The target is a DUF7673 domain-containing protein from Pseudomonadota.

Target sequence: MQMTPRQSAAYRYLLNHALVHLTDTARAAGAILLNSYNDELPNTEFKIGRFRHFDSINRANVLTYLDWLGSAPGLYPPSSDMDKLKRAWMERGWF

Starting nanobody, numbered sequentially rather than by an antibody scheme: DVQLQASGGGSVQAGGSLRLSCVASQNVFPGHIMGWYRQVPGSQRERVALIYEKYKYNAGSVEGRFTISRDNAKNSIYLQMNNLKPEDSAVYYCRAFASRSYWGQGTQVTVSS

The predicted pose of the binder on its target:
């Protein structure tokens, strides 16, 4: 299934947050996106207990994104967006 | 899908240099992260260096001594290892993160004091 407008907004928020900020929450958002794209990418494992450290906006957006991920088998985030995130992570040394 | 062949290992005295090569069976550049890992017997493989496009990463233990590079025309990555120390002795593996991840066969590096 393609993303609904709400799912797309959640995805874009998480992507922008992960690209722009260097906080633990931004790194966690980036890890969730990268891991959902290729779960063998290094250091992208998300410990579920860290979910309690998200603010309410990031928490709601992650839940909305995961709903899409679980309901749309065989669909992936755009590779062009994942390339941007890979570049950011390589530059930051987070892989 | 992707076959990786690592070579260039050998024996060298401490302070010496070696250059490892890894040839991929298909063009994995620029869309894939490539890297070098190493393993001593009884330990897990540890990440040494990664390359993605122009971006490079080195583990702290090899920073300033090892340099990863690539040659797109030869579909290869390299690891230049300078100022080698006995603790660098390990089997070195190349790895590609394509649509899934792949490992090459290892090449032995032995550094004697």
């Amino acid at each position: 299934m393609q993303m609904t407008p709400r799912q797309s907004a959640a995805y874009r928020y998480l992507l922008n947050h992960a690209l722009v900020h260097l906080t633990d929450t931004a790194r966690a958002a980036g890890a969730i996106l990268l891991n959902s794209y290729n779960d063998e990418l290094p250091n992208t494992e998300f410990k579920i207990g860290r979910f309690r450290h998200f603010d309410s906006i990031n928490r709601a957006n992650v839940l909305t994104y995961l709903d899409w991920l679980g309901s749309a088998p065989g669909l992936y985030p755009p590779s062009s967006d994942m390339d941007k995130l890979k570049r950011a992570w390589m530059e930051r040394g987070w892989f | 899908d992707v076959q990786l062949q690592a070579s260039g290992g050998g024996s060298v005295q401490a302070g010496g240099s070696l250059r490892l090569s890894c040839v991929a069976s298909q063009n994995v550049f620029p869309g894939h992260i490539m890297g070098w890992y190493r393993q001593v017997p009884g330990s897990q493989r540890e990440r040494v260096a990664l390359i993605y496009e122009k971006y490079k990463y080195n583990a702290g233990s090899v920073e300033g001594r090892f340099t990863i590079s690539r040659d797109n025309a030869k579909n290869s990555i390299y690891l230049q290892m300078n100022n080698l120390k006995p603790e660098d002795s390990a089997v070195y593996y190349c790895r590609a993160f394509a649509s899934r991840s792949y490992w090459g066969q290892g090449t032995q590096v032995t550094v004697s004091s």

All structures here, and all verdicts on whether an edit helps or hurts binding, are computed rather than measured.

## Round 1

The edit is L to I at binder position 50, in CDR2, where leucine rests against the target's M90 and F95. Predicted affinity is lower, and the starting design remains the parent sequence. The complex cannot be modelled reliably. Branching next to the backbone may suit this hydrophobic spot poorly.

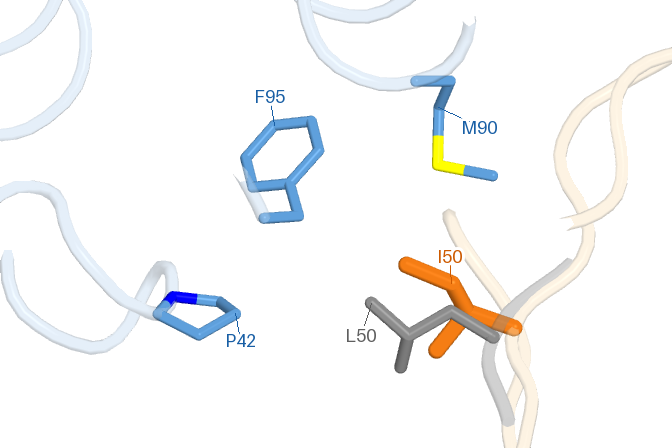
L to I at position 50 near M90 and F95, with the old side chain gray, the new one orange and target residues blue. Here and below, any dashes link polar atoms that lie close in one sampled model; the text follows the consensus of the predictions, so the two can differ.

## Round 2

Y to H at position 55 replaces a CDR2 ring lying across the target's helical R87, M90 and E91. The predicted effect is negative. The binder's placement is uncertain, but histidine may be too polar for this surface.

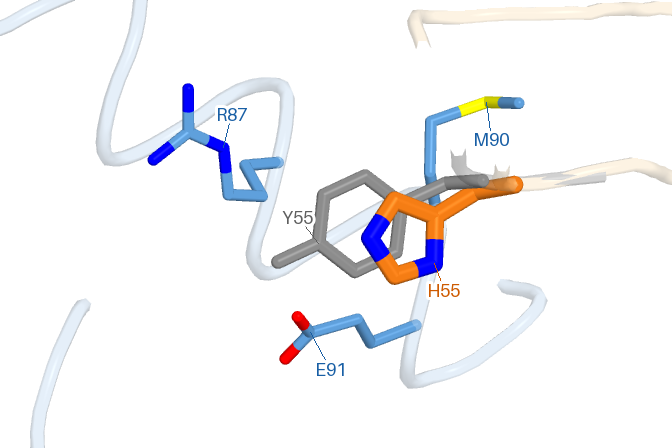
Y to H at position 55, with target R87, M90 and E91.

## Round 3

E53 in CDR2 forms a salt bridge with target R87. The edit, E to T at position 53, is expected to reduce affinity sharply. No dependable pose emerges; the lost charge pairing is a likely cause.

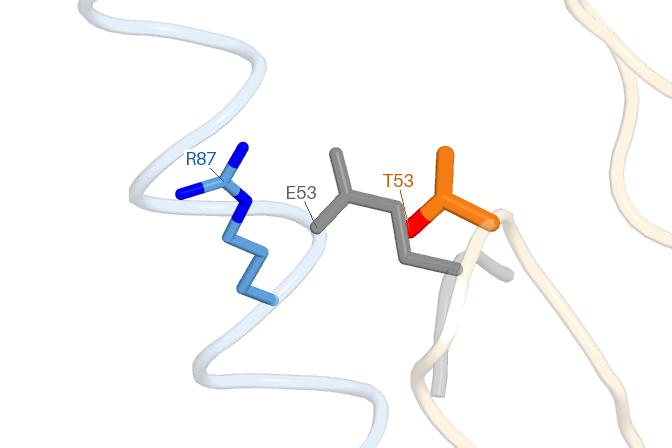
E to T at position 53, with target R87.

## Round 4

E to Y at position 53 replaces the same partner of target R87. The variant is inferior by the score, and its pose is unresolved. Tyrosine is also uncharged, though its longer reach may explain why it costs less than threonine.

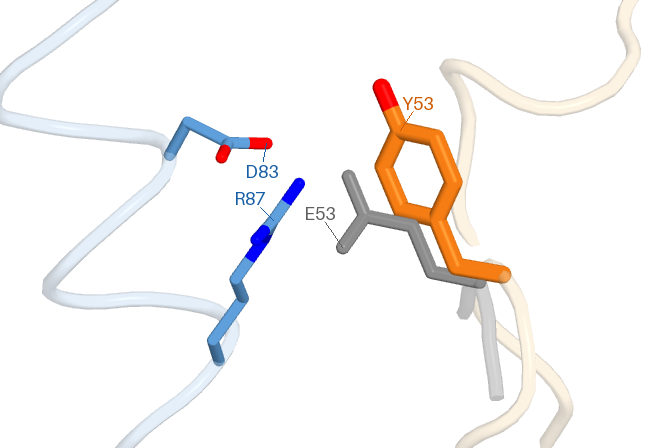
E to Y at position 53, with target D83 and R87.

## Round 5

Y52 in CDR2 hydrogen-bonds to target D83 and lies against K86, R87 and M90. With Y to W at position 52, predicted affinity is much lower. There is no trustworthy model of the contacts, but the indole may be too bulky.

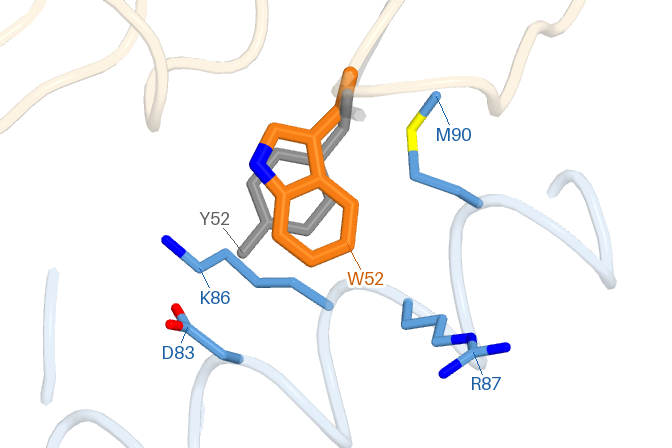
Y to W at position 52, with target D83, K86, R87 and M90.

## Round 6

Y to N at position 57 replaces a CDR2 ring resting on target G93. The predicted effect is strongly positive, and this variant becomes the parent sequence. N57 hydrogen-bonds to the backbone of target M90. A compact amide probably fits this helix end better than a large ring.

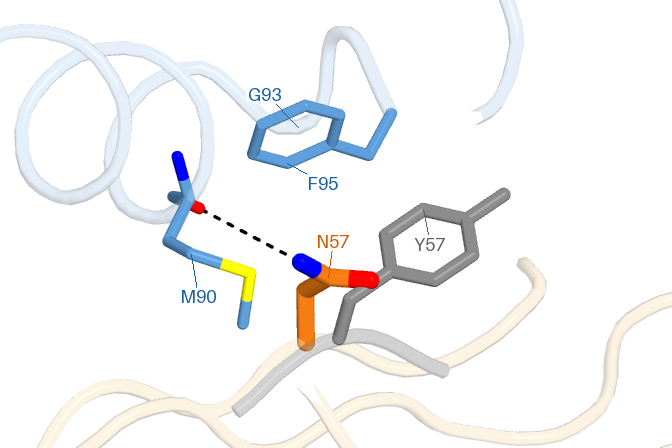
Y to N at position 57, with target M90, G93 and F95.

## Round 7

This round combines Y to N at position 52 with R to I at position 100. Y52 contacts target D83, K86, R87 and M90, while R100 in CDR3 grazes target E40. The pair is far inferior by the score.

N52 keeps only M90, and I100 brushes target N38. Binder G31 and I33 gain contacts on the target helix, but Y55 leaves R87 and N57 loses its bond to M90. Losing the ring plausibly matters, though neither edit is isolated.

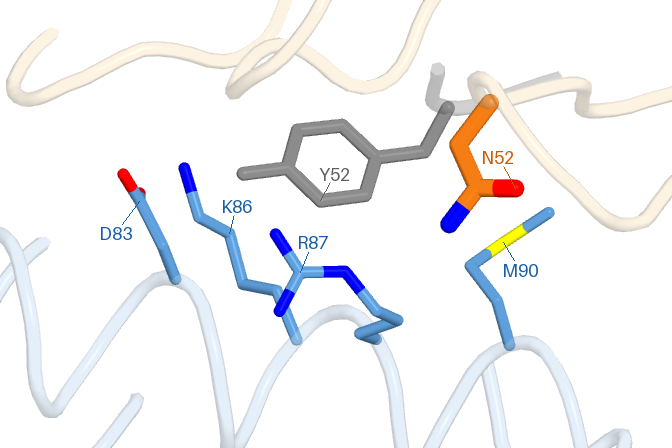
Y to N at position 52, with target D83, K86, R87 and M90.

## Round 8

The edits are I to F at position 33 and R to H at position 95. I33 in CDR1 touches target F95, and the binder's R95 in CDR3 skims target E40. Predicted affinity is far lower. Without a credible pose, crowding at 33 and lost charge at 95 both remain possible causes.

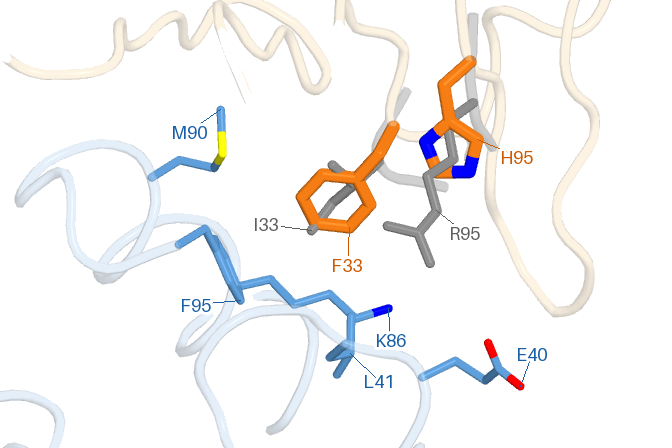
I to F at position 33 and R to H at position 95, with target E40, L41, K86, M90 and F95.

## Round 9

I to L at position 33 reshapes the side chain touching target F95. The predicted effect is negative. L33 reaches target P42 and M90 as well as F95, and binder F97 adds contact with E40, so the contacts do not explain the decline.

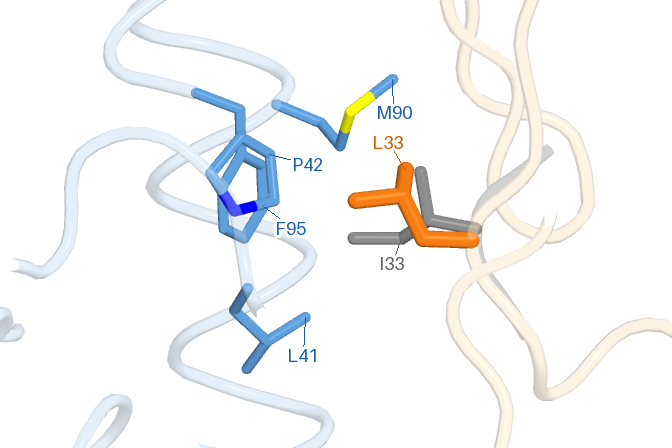
I to L at position 33, with target L41, P42, M90 and F95.

## Round 10

I to L at position 33, beside target F95, now accompanies E to M at position 53, the salt-bridge partner of target R87. Together they are expected to reduce affinity greatly. L33 contacts M90 and F95, while M53 hardly reaches R87. Leucine alone cost less, which points to the missing salt bridge as an added penalty.

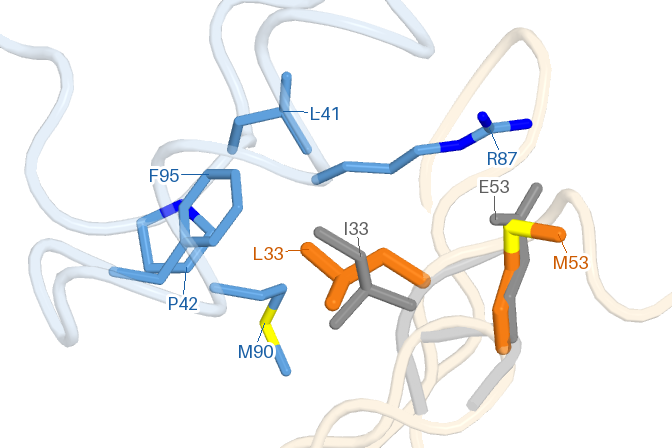
I to L at position 33 and E to M at position 53, with target P42, R87, M90 and F95.

## Round 11

Y to D at position 55 replaces the ring covering target R87, M90 and E91. The predicted effect is strongly negative. D55 retains only the packing against M90 and brings its negative charge close to E91. Repulsion and reduced burial probably outweigh new contacts from binder G31, I33 and F97.

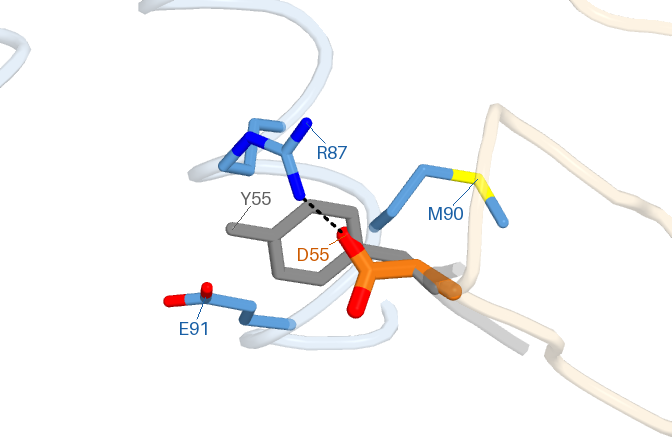
Y to D at position 55, with target R87, M90 and E91.

## Round 12

Y to F at position 52 comes with Y to L at position 55. Both tyrosines touch target R87 and M90; Y52 also meets K86 and bonds to D83, and Y55 meets E91. The pair is superior by the score and joins N57 in the parent sequence.

F52 and L55 cover the same target residues, without the hydrogen bond to D83. The backbone of binder G31 bonds to K86, although E53 now sits near the like-charged D83. Nonpolar packing seems to suit this helix face, but the credit cannot be divided between the edits.

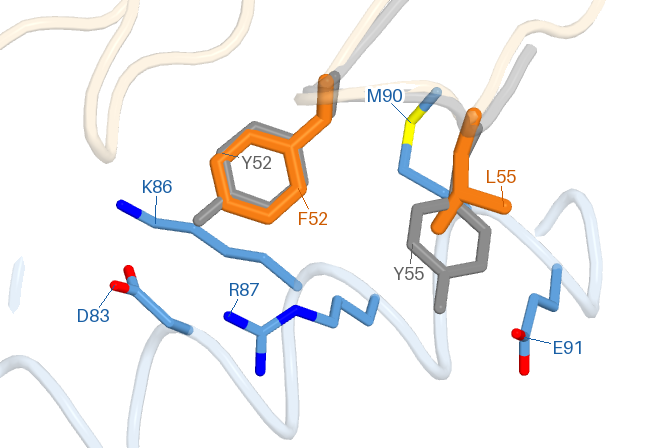
Y to F at position 52 and Y to L at position 55, with target D83, K86, R87, M90 and E91.

## Round 13

L to F at position 50 enlarges the residue against target M90 and F95. Predicted affinity is about the same, so leucine stays. F50 also reaches target P42, and CDR3 exchanges contacts, with binder R95 gaining a salt bridge to E40. The site apparently has room for a ring without rewarding it.

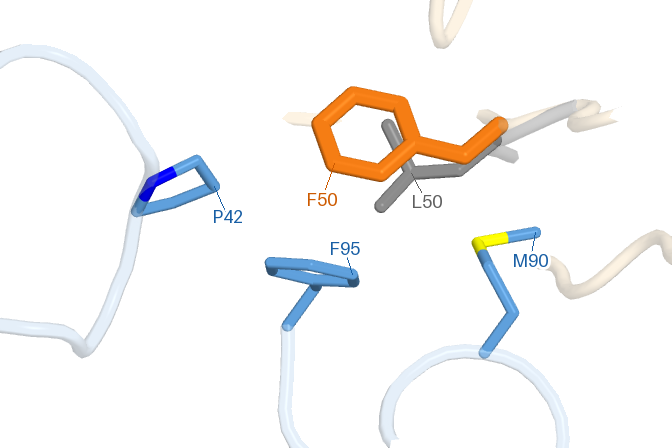
L to F at position 50, with target P42, M90 and F95.

## Round 14

I to L at position 33 is tried in the current parent sequence, where isoleucine touches target K86 and F95. The predicted effect is neutral, and I33 is retained. L33 keeps F95 and trades K86 for P42. The contrast with round 9 suggests that this edit's cost depends on its neighbours.

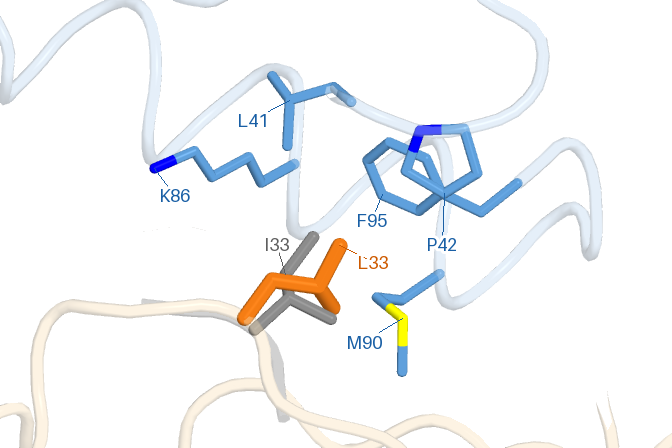
I to L at position 33, with target P42, K86 and F95.

## Round 15

The CDR3 edits are A to Q at position 98 and S to R at position 101. A98 makes a backbone hydrogen bond to target N38, while S101 makes one to E40 and leans against it. The combination is expected to reduce affinity.

Q98 only grazes N38, whose bond passes to the backbone of binder F97. Binder R101 and R95 form salt bridges with E40. These may not repay a shift in the loop, though neither edit is tested alone.

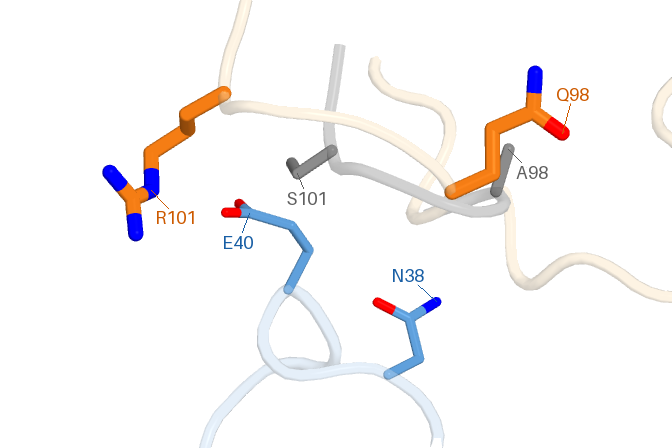
A to Q at position 98 and S to R at position 101, with target N38 and E40 and the old binder laid onto the new pose.

## Round 16

K to T at position 56 alters a CDR2 residue in slight contact with target M90. The variant is level by the score and is not kept. T56 is equally peripheral. Binder N57 loses its bond to M90, so that bond alone may not explain the gain in round 6.

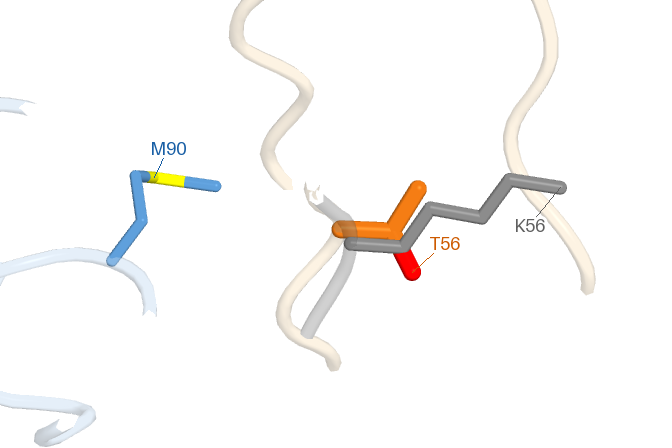
K to T at position 56, with target M90.

## Round 17

R100 brushes target N38 and E40. With R to H at position 100, predicted affinity is essentially unchanged, and arginine stays. H100 skims target N38 and Y76, while CDR3 shifts its contacts much as in round 13. This position probably contributes little directly.

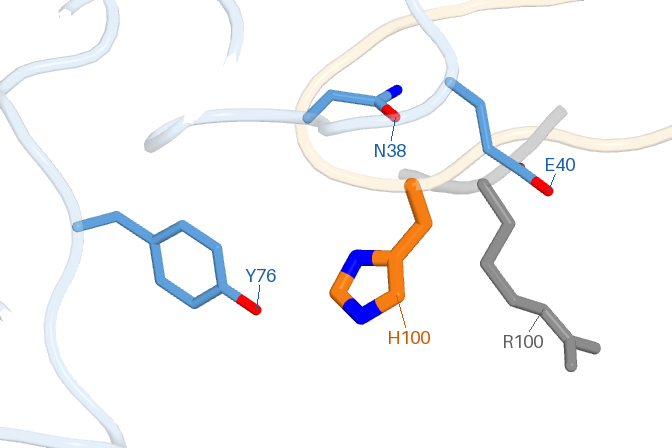
R to H at position 100, with target N38, E40 and Y76.

## Round 18

F to Q at position 97 replaces a CDR3 ring against the target's loop residues L41 and P42. The edit is expected to enhance affinity and enters the parent sequence.

Q97 keeps L41 and hydrogen-bonds to the backbone of target E40. Binder S99 gains a backbone bond to target Y37, R95 pairs with E40 and N57 settles against M90, while S101 loses its backbone bond to E40. An amide likely suits the loop's exposed backbone. The R95 salt bridge has appeared before without a gain, so it is probably insufficient alone.

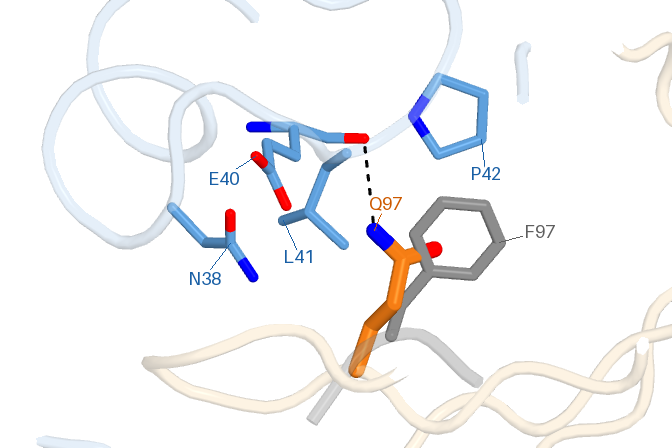
F to Q at position 97, with target N38, E40, L41 and P42.

## Round 19

A to M at position 98 lengthens a residue whose backbone bonds to target N38. Predicted affinity is much lower, and the edit is dropped. That bond survives and Q97 adds packing against E40, but binder I33, N57 and S99 lose contacts with target K86, M90 and Y37, respectively. As may have happened with glutamine, a long side chain here seems to shift the binder.

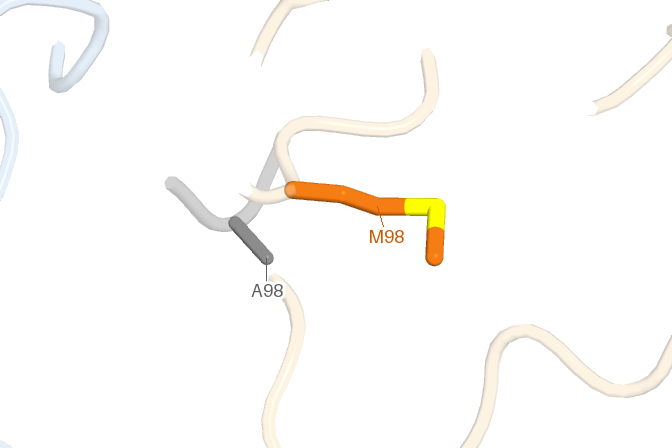
A to M at position 98, with the old binder laid onto the new pose and no target residue close enough to be drawn.

## What the predictions favor

The best design comes from round 18 and carries F52, L55, N57 and Q97. Its interface is confidently modelled, and it is far superior to the start by the score.

Final sequence: DVQLQASGGGSVQAGGSLRLSCVASQNVFPGHIMGWYRQVPGSQRERVALIFEKLKNNAGSVEGRFTISRDNAKNSIYLQMNNLKPEDSAVYYCRAQASRSYWGQGTQVTVSS

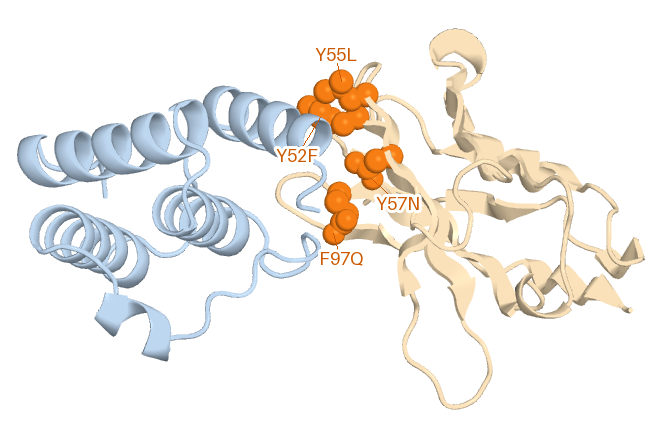
The final complex, with the target pale blue, the binder pale orange and side chains that differ from the start as orange spheres.

Along the target helix from D83 to E91, the predictions favor nonpolar cover, supplied by phenylalanine at binder position 52 together with leucine at 55. They also favor glutamate at 53 to pair with R87 and a small amide at 57 beside M90. Around target F95, binder I33 and L50 provide hydrophobic contact, and framework R47 bonds to its backbone.

From target Y37 to L41, the models favor mostly polar contacts from CDR3: glutamine at 97, a small alanine at 98, serines at 99 and 101, and R95 paired with E40. Peripheral positions 56 and 100 tolerate the single edits tried.

The predictions argue against β-branching at 50, tryptophan at 52, losing the charge at 53, histidine or aspartate at 55, and long side chains at 98. Extra contacts alone do not reliably raise predicted affinity.